# Side-chain swaps in a nanobody against a Rheinheimera NTF2 family protein

The target, a nuclear transport factor 2 (NTF2) family protein from Rheinheimera, possibly a single domain of it: MISLNPTIASYWHAFNRHDTEALLSCFDPEAVLLYQNQIWVGCADIQRWQHQHQQQLQLVGAAEQAGQTLVQAKAGQQVWCYMFALQDGKISRLIVEPGVAA

The starting nanobody, numbered sequentially along its chain: QVQLVESGGGLVQAGGSLRLSCAASGFTIRLSLVWWYRQAPGKEREWVAAISPFTGYTWYADSVKGRFTISRDNAKNTVYLQMNSLKPEDTAVYYCNVERWLSDGGLDSYWGQGTQVTVSA

This is the structural model for those sequences.
């Protein structure tokens, strides 16, 4: 069983259900999402991003390193590395990068 | 106790190159999200490049893509901005911004004092 911070767990649940209201509630209003080669700033941008990315992601693993939560998830054969930073219990930064080949 | 020191700015002719440095002390820069920003006179500060913690993945603003390269030297605890094919429009004060992810899950943001880049026609 992967043990996650409640906010991060809520993010995954909301993302995979395509629940936009729940997803946005996980983010700080001025959060920044660095997704591959794009940067999305604030709730309106993140909402647009979510509507363009409605795939299902399978959680592969999670680790804590230096207070940072790193999550690996996959869609098909592609592994993605998610790095979450929180501020007052909300996601303030989310970095999503291609993972090391599975 | 965190310190950031930018260097490498100066006066250069259009088409020239400069390399900016942001040397960090008091923490490990590999575990931080690092941005380069610039602010031209009379304009708002804008980001131009970023490098991710750990893996070193990079992002660039459209106005600098293909001309600027951000990089990190973990052994020297330093981030660089290589600026090639400089244009007068690149004239600005350049700032290093470090977003340090804390062990309690929080986020601190630190700014250098800036380094001037002037590109003459």
């Amino acid at each position: 069983m992967i043990s996650l911070n409640p906010t991060i767990a809520s993010y995954w649940h909301a993302f995979n259900r395509h629940d936009t209201e729940a997803l946005l509630s996980c983010f700080d209003p001025e959060a920044v999402l660095l997704y591959q080669n794009q940067i999305w700033v604030g709730c309106a941008d993140i909402q647009r991003w979510q509507h363009q990315h409605q795939q299902q992601l399978q959680l592969v693993g999670a680790a804590e390193q230096a207070g940072q939560t790193l999550v690996q998830a996959k869609a098909g054969q592609q592994v993605w590395c998610y790095m979450f930073a929180l501020q007052d219990g909300k996601i303030s930064r989310l970095i999503v990068e291609p993972g090391v080949a599975a | 106790q965190v310190q950031l020191v930018e260097s490498g700015g100066g006066l250069v002719q259009a088409g020239g190159s400069l390399r900016l440095s942001c040397a960090a002390s008091g923490f490990t820069i590999r575990l931080s999200l690092v941005w380069w920003y610039r602010q031209a006179p009379g304009k708002e500060r804008e980001w131009v490049a970023a490098i991710s913690p750990f893996t070193g993945y990079t992002w660039y603003a459209d106005s600098v893509k293909g001309r600027f390269t951000i990089s990190r030297d973990n052994a020297k605890n330093t981030v660089y901005l290589q600026m090639n094919s400089l244009k007068p429009e690149d004239t600005a004060v350049y700032y290093c911004n470090v977003e340090r992810w804390l062990s309690d899950g929080g986020l601190d943001s630190y700014w250098g004092q800036g380094t001037q880049v002037t590109v003459s026609a």

All structures and binding effects described here were predicted by computer, and none was measured.

1. As a result of swapping the binder's Tyr57 to Ser, Trp101 to Phe and Leu102 to Gly, predicted affinity held about level. In CDR2, Ser57 traded tyrosine's packing against the target's Gln36, Glu97 and Pro98 for a hydrogen bond to Glu97. In CDR3, Phe101 kept tryptophan's contacts with the target's Gln68, Met83, Phe84, Ala85 and Ile95 but lost Arg93. Leu102 had only grazed the target, so it probably had little to lose. The starting design remained the incumbent, the best so far.

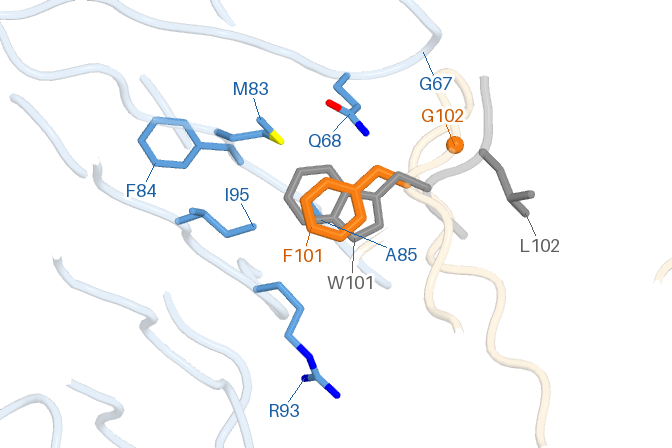
Trp101 to Phe and Leu102 to Gly near the target's Gly67, Met83, Phe84 and Ile95, with old side chains gray, new ones orange and target residues blue. The close-ups each come from a single predicted structure, whose polar contacts are dashed; the text goes by what most predictions agree on, which may be fewer bonds.

2. The variant with Tyr57 to Lys and Trp101 to Leu was predicted to bind the target worse. Lys57 left tyrosine's partners and hydrogen-bonded to the target's Asn37. Leu101 gained a backbone hydrogen bond to the target's Gln68 but no longer reached Phe84, Arg93 or Ile95. Leucine may cover this largely hydrophobic patch less well than a flat ring does. Neither swap was kept.

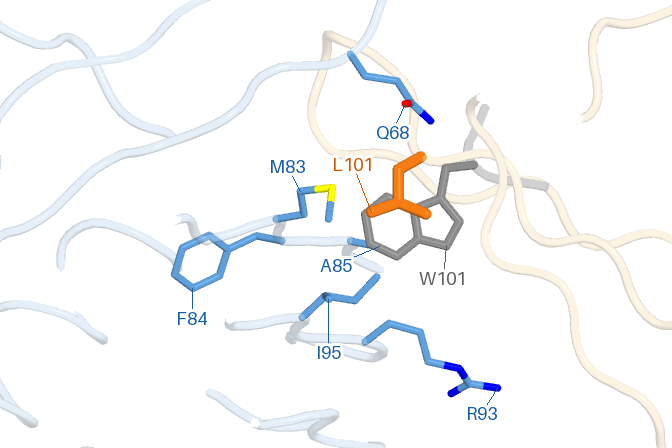
Trp101 to Leu beside the target's Gln68, Met83, Phe84, Ala85, Arg93 and Ile95.

3. Leu33 to Asp with Leu107 to Phe left the binder's predicted hold far looser than the incumbent's, and no reliable complex emerged. Leu33 in CDR1 had nestled against the target's Leu34 and Ile95, where a carboxylate would lose water without gaining a polar partner. That seems the likelier cause, though the swap in CDR3 also disturbed a residue touching the target's Gln87 and Arg93.

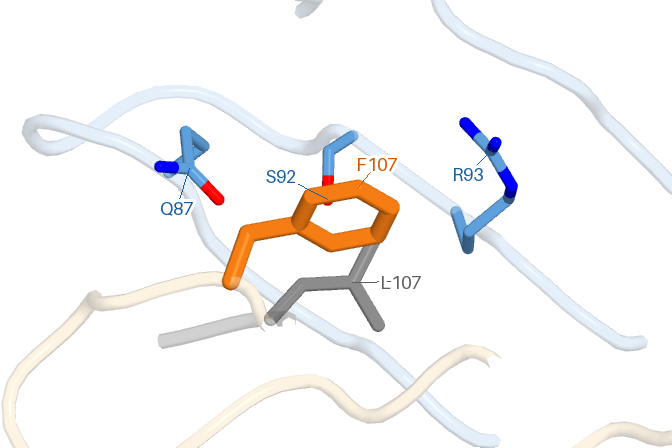
Leu107 to Phe, shown in the incumbent's pose beside the target's Gln87, Ser92 and Arg93.

4. Trp35 to Phe, Phe54 to Gln and Thr55 to Lys were likely a large setback. The variant could not be placed on the target with confidence, so only the old contacts offered clues. Trp35 had covered the target's Val32, Leu34 and Ile39, Phe54 had brushed Gln65 and Met83, and Thr55 had hydrogen-bonded to Glu97. Lost hydrophobic surface may have mattered, but the swaps could not be judged separately.

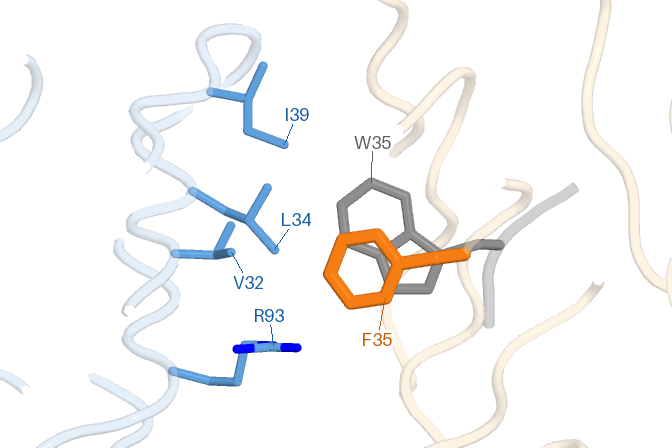
Trp35 to Phe beside the target's Val32, Leu34, Ile39 and Arg93.

5. With Leu31 changed to Tyr and Ser52 to Pro, computed affinity fell sharply. Tyr31 leaned on the target's Ala66 but lacked the old backbone hydrogen bond to Gln68. Proline has no hydroxyl to offer, and the bond from position 52 to the target's Glu97 vanished. The binder's Thr55 and Tyr57 also let go of Glu97, suggesting that the damage spread through CDR2.

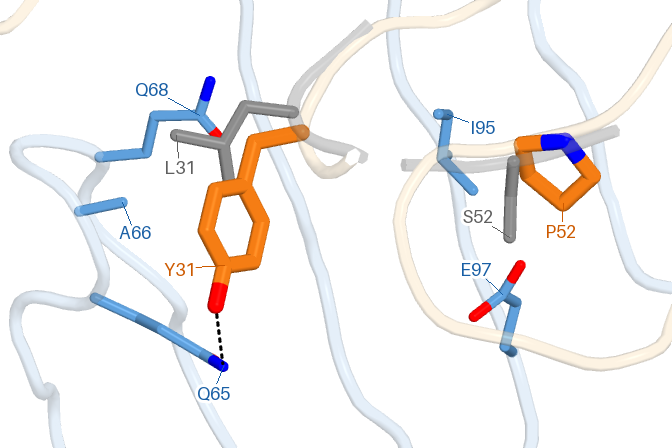
Leu31 to Tyr and Ser52 to Pro near the target's Ala66, Gln68, Ile95 and Glu97.

6. The variant combining Leu31 to Tyr with Gly105 to Pro was expected to bind less well. Neither new residue kept a lasting contact with the target. Position 31 again lost its bond to the target's Gln68, and position 105 lost its backbone pairing with Leu86. Proline lacks an amide hydrogen and restricts the backbone, either of which could have spoiled that pairing.

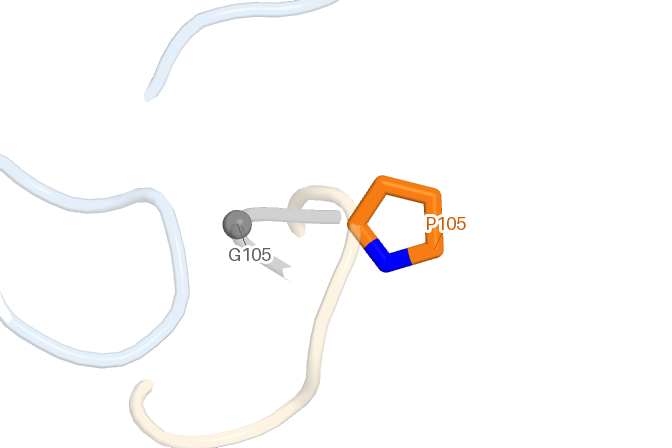
Gly105 to Pro, with the incumbent laid onto the variant's pose and no target residue near enough to draw.

7. Leu33 to Asp, Trp35 to Ile and Trp101 to Asn made the modelled grip much weaker, leaving no dependable binding arrangement. Together they stripped nonpolar surface from residues that had covered the target's Val32, Leu34, Ile39, Met83 and Ile95. Both variants carrying Asp33 had now fared badly, though neither tested it alone.

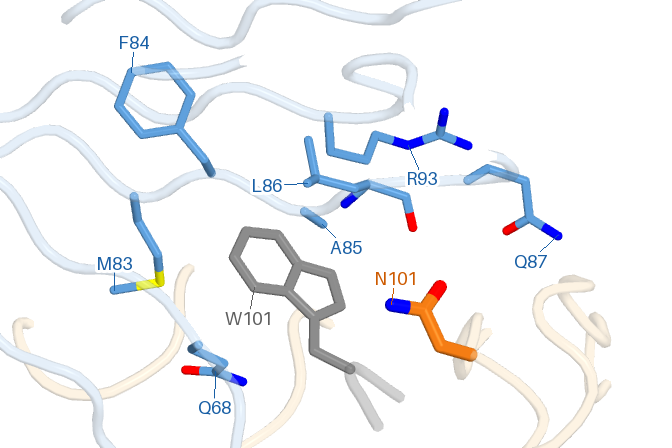
Trp101 to Asn, shown in the incumbent's pose near the target's Gln68, Met83, Phe84, Ala85 and Arg93.

8. Ser52 to Thr with Phe54 to Ser was probably a step backward. Thr52 kept the hydrogen bond to the target's Glu97 and added contact with Ile95. Ser54 bonded to Glu97 through the backbone, replacing phenylalanine's light touch on Gln65 and Met83. These apparent gains did not explain the result, and they came with a different binding pose. The starting design was still the incumbent.

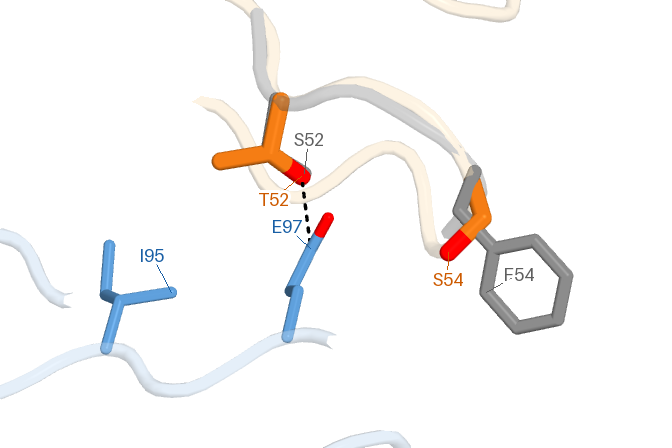
Ser52 to Thr and Phe54 to Ser near the target's Ile95 and Glu97, with the incumbent laid onto the variant's pose.

9. As a result of Glu99 to Asp and Trp101 to Phe, predicted affinity increased. The shorter Asp99 preserved the salt bridge to the target's Arg93 and also pressed against that residue. Phe101 retained the patch from Met83 to Ala85, along with Arg93 and Ile95, and made a backbone hydrogen bond to Gln68. Meanwhile the binder's Phe54 settled against the target's Gln65 and Met83. The smaller side chains may have allowed a closer fit, and this variant became the incumbent.

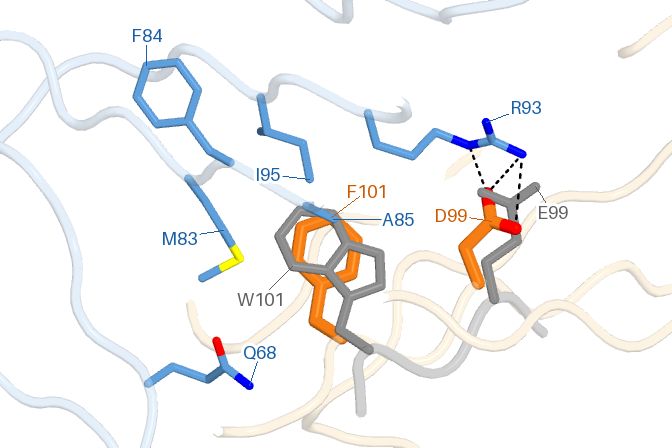
Glu99 to Asp and Trp101 to Phe beside the target's Gln68, Met83, Phe84, Arg93 and Ile95.

10. The Gly105 to Tyr, Leu107 to Tyr variant was expected to bind about as well as the incumbent. Tyr105 kept the backbone pairing with the target's Leu86 and spread over Asn5, Ile8, Thr69, Val71 and Phe84. Tyr107 hydrogen-bonded to Gln87 and Ser92 but left Arg93. Elsewhere, the binder's Phe54 and Asp99 lost some packing, which may have offset the larger footprint. The swaps were not carried forward.

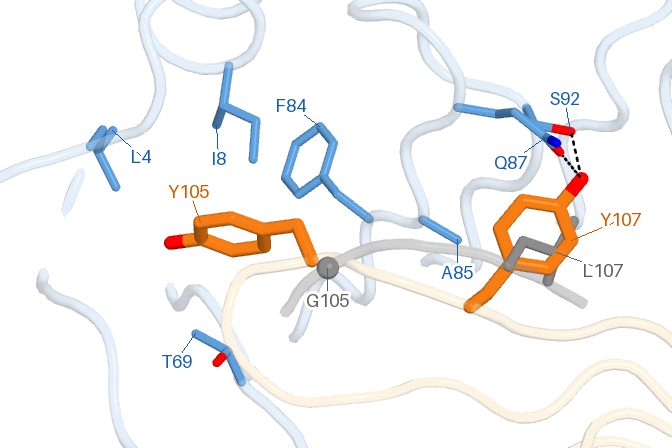
Gly105 to Tyr and Leu107 to Tyr among the target's Ile8, Thr69, Phe84, Gln87 and Ser92.

11. Leu33 to Met, Pro53 to Ser and Asp99 to Trp loosened the predicted hold greatly, and the variant found no convincing place on the target. Tryptophan could not supply the negative charge that had paired with the target's Arg93. Leu33 had rested on the target's Leu34 and Ile95, and Pro53 on Met83 and Ile95, so that hydrophobic fit may have suffered too.

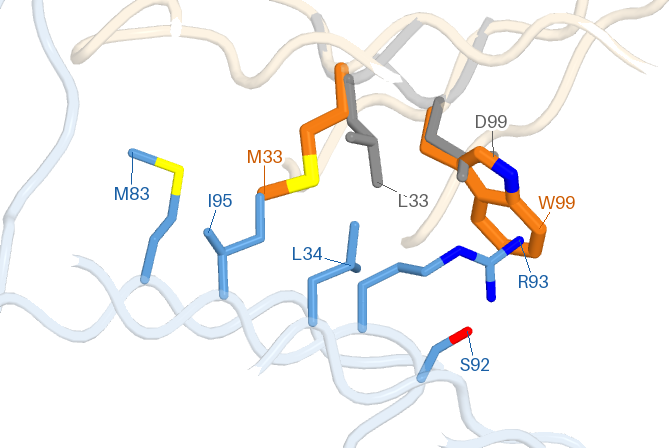
Leu33 to Met and Asp99 to Trp, shown in the incumbent's pose near the target's Leu34, Arg93 and Ile95.

12. Tyr57 to Ser, Asp99 to Glu and Ser103 to Ala were likely a setback. Ser57 again exchanged ring packing for a hydrogen bond to the target's Glu97, and Ala103 gained a backbone bond to Gly67. Glu99 kept the salt bridge but lost aspartate's snug contact with Arg93. Since Ser57 had appeared in the neutral first variant, the result hinted at a preference for the shorter acid, without isolating it.

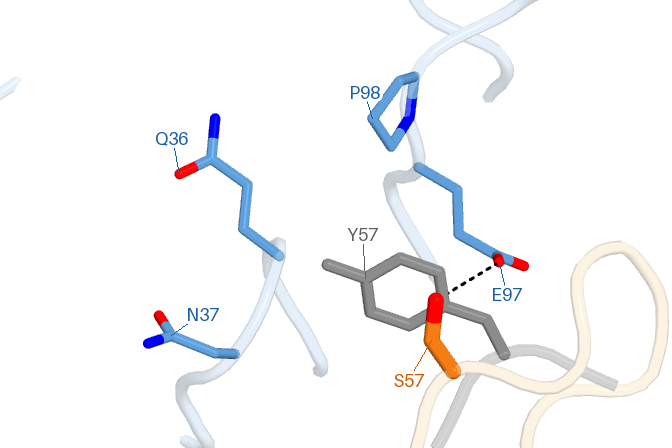
Tyr57 to Ser beside the target's Gln36, Asn37, Glu97 and Pro98.

13. After Asp99 to Leu and Leu107 to Val, computed affinity dropped steeply, and no trustworthy complex formed. Both original residues had touched the target's Arg93. Leucine resembles aspartate in shape but cannot form a salt bridge, while the shorter valine may have fallen short of the target's Ala85, Gln87 and Arg93. As in variant 11, loss of the acid was a plausible cause.

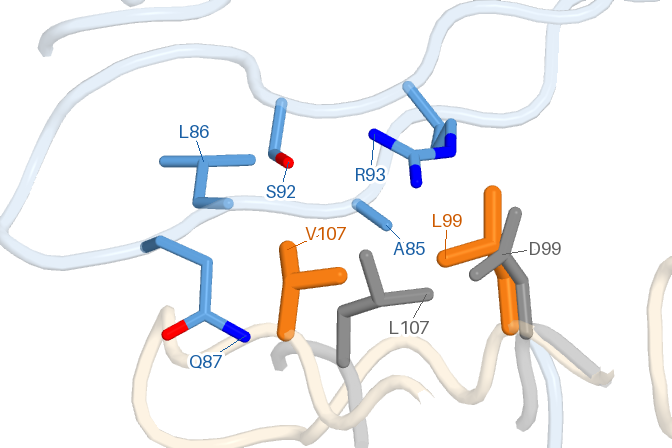
Asp99 to Leu and Leu107 to Val, shown in the incumbent's pose near the target's Ala85, Gln87 and Arg93.

14. The variant with Thr55 to Ser, Tyr57 to Ser and Leu107 to Arg was predicted to bind far worse. Both serines hydrogen-bonded to the target's Glu97, although tyrosine's packing was gone. Arg107 lost the backbone bond to the target's Gln87 and brought a positive charge close to Arg93, while the binder's Asp99 no longer lay snugly against that arginine. Charge repulsion was the most evident explanation.

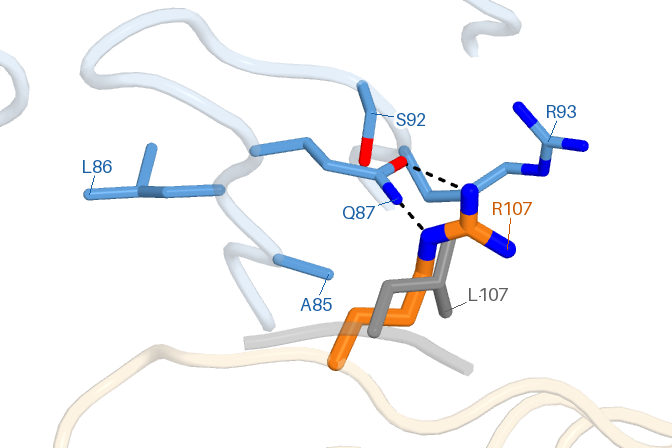
Leu107 to Arg beside the target's Ala85, Gln87, Ser92 and Arg93.

15. Phe54 to Ser with Gly106 to Ser left the expected hold looser. In the incumbent, Phe54 lay against the target's Gln65, Ala66, Gln68 and Met83, whereas serine made no persistent contact. Position 106 merely skimmed the target's Ala85 and Leu86 before and after. The binder's Phe101 also lost its bond to Gln68. Together with variant 8, this suggested that the ring at 54 helped seat the binder.

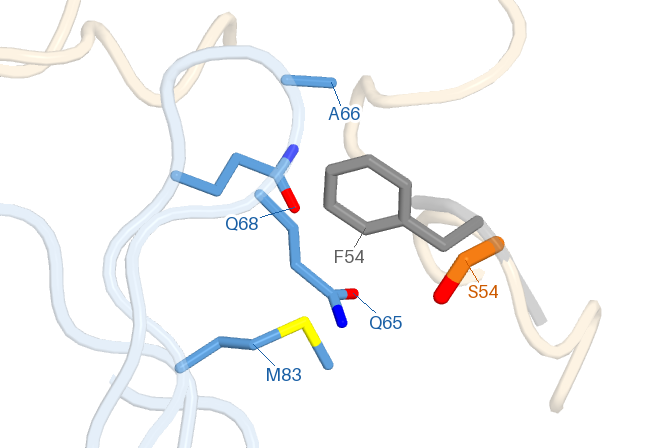
Phe54 to Ser beside the target's Gln65, Ala66, Gln68 and Met83.

16. Ser52 to Asn, Tyr57 to Phe and Phe101 to Gly were likely a major loss, with the binder's placement left uncertain. Glycine removed the whole ring that had covered the target's Met83, Phe84, Ala85, Arg93 and Ile95. That was probably costly, though the other swaps also altered residues touching the target's Glu97. Variant 9 remained the incumbent.

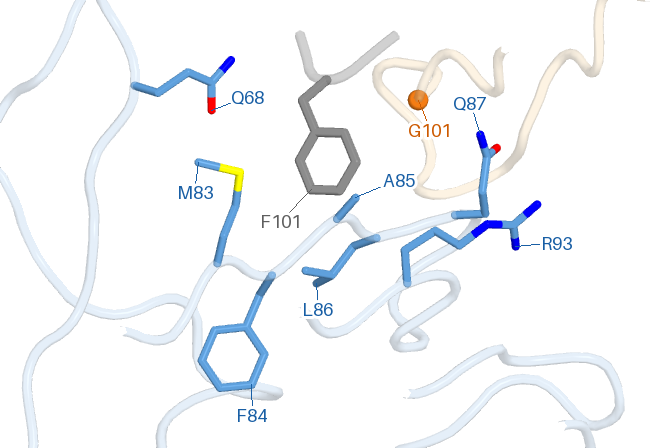
Phe101 to Gly, shown in the incumbent's pose near the target's Met83, Phe84, Ala85 and Arg93.

17. As a result of Thr55 to Phe and Tyr57 to Ser, predicted affinity rose. Phe55 gave up threonine's hydrogen bond to the target's Glu97 but stayed against that residue and reached the nonpolar Leu70 and Cys81. Ser57 supplied a bond to Glu97 in its place. The swaps may have been complementary, with the ring moving to a more hydrophobic spot while Glu97 kept its hydroxyl partners. Both passed into the new incumbent.

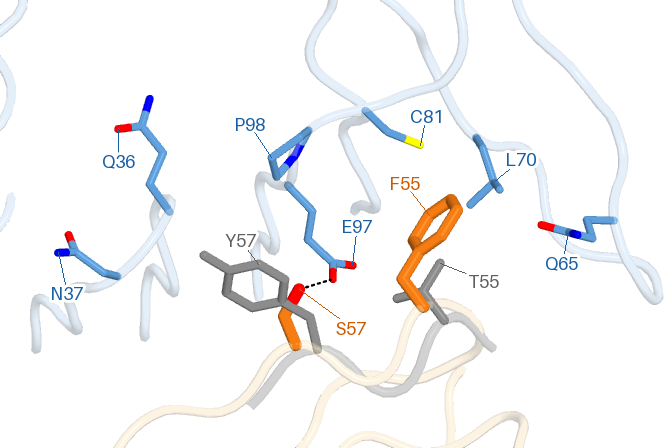
Thr55 to Phe and Tyr57 to Ser near the target's Gln36, Leu70, Cys81, Glu97 and Pro98.

18. The variant with Leu31 to Asn, Ser32 to Asn and Trp59 to Val was predicted to bind better. Asn31 restored a backbone hydrogen bond to the target's Gln68, which Asn32 touched only lightly. Val59 still met the target's Leu34, Asn37, Gln38 and Ile39, but lacked tryptophan's bonds to the backbone of Gln36 and Gln38. The binder's Ser57 now reached Gln36 and its Thr58 made a backbone bond to Asn37, although Trp35 lost Leu34. Less bulk may have let CDR2 settle closer. All three swaps were kept.

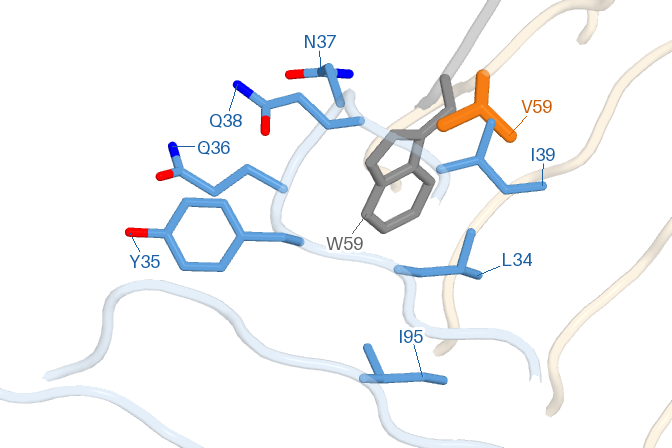
Trp59 to Val beside the target's Leu34, Gln36, Asn37, Gln38 and Ile39.

Variant 18 was the best design overall, with a confidently modelled interface and far better predicted binding than the start. It carried Asn31, Asn32, Phe55, Ser57, Val59, Asp99 and Phe101.

Its sequence: QVQLVESGGGLVQAGGSLRLSCAASGFTIRNNLVWWYRQAPGKEREWVAAISPFFGSTVYADSVKGRFTISRDNAKNTVYLQMNSLKPEDTAVYYCNVDRFLSDGGLDSYWGQGTQVTVSA

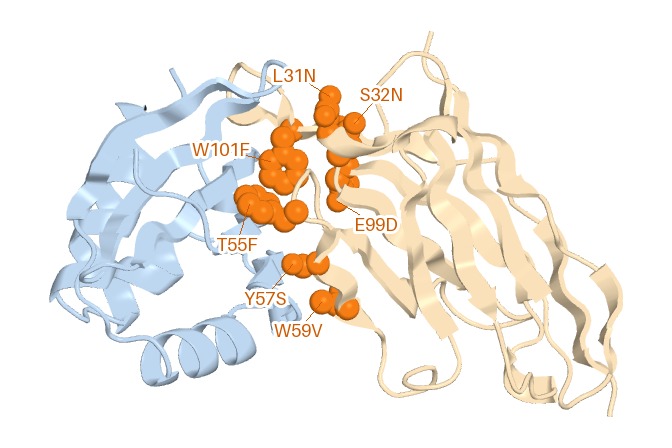
The whole final complex, with the target pale blue, the binder pale orange and side chains that differ from the start as orange spheres.

Because swaps always came in groups, the preferences of single positions are inferences. The predictions favored hydrophobic cover for the target's strands: the binder's Leu33, Trp35, Trp47 and Val59 over Val32, Leu34 and Ile39, and its Pro53 over Met83 and Ile95. They favored aromatic rings at binder position 101 against Met83 to Ala85, at 54 against Gln65 and Met83, and at 55 against Leu70 and Cys81. Bigger was not always better, since Phe served at 101 and Val at 59.

Among polar contacts, the predictions favored an acid at binder position 99, probably Asp, for the target's Arg93, and serines at 52 and 57 for Glu97, the latter alongside Phe55. Backbone hydrogen bonds from binder positions 31, 58 and 105 to the target's Gln68, Asn37 and Leu86 completed the interface. The predictions argued against a negative charge at 33, a positive charge at 107, proline at 52 or 105, tyrosine at 31, and giving up the acid at 99, the tryptophan at 35 or the rings at 54 and 101.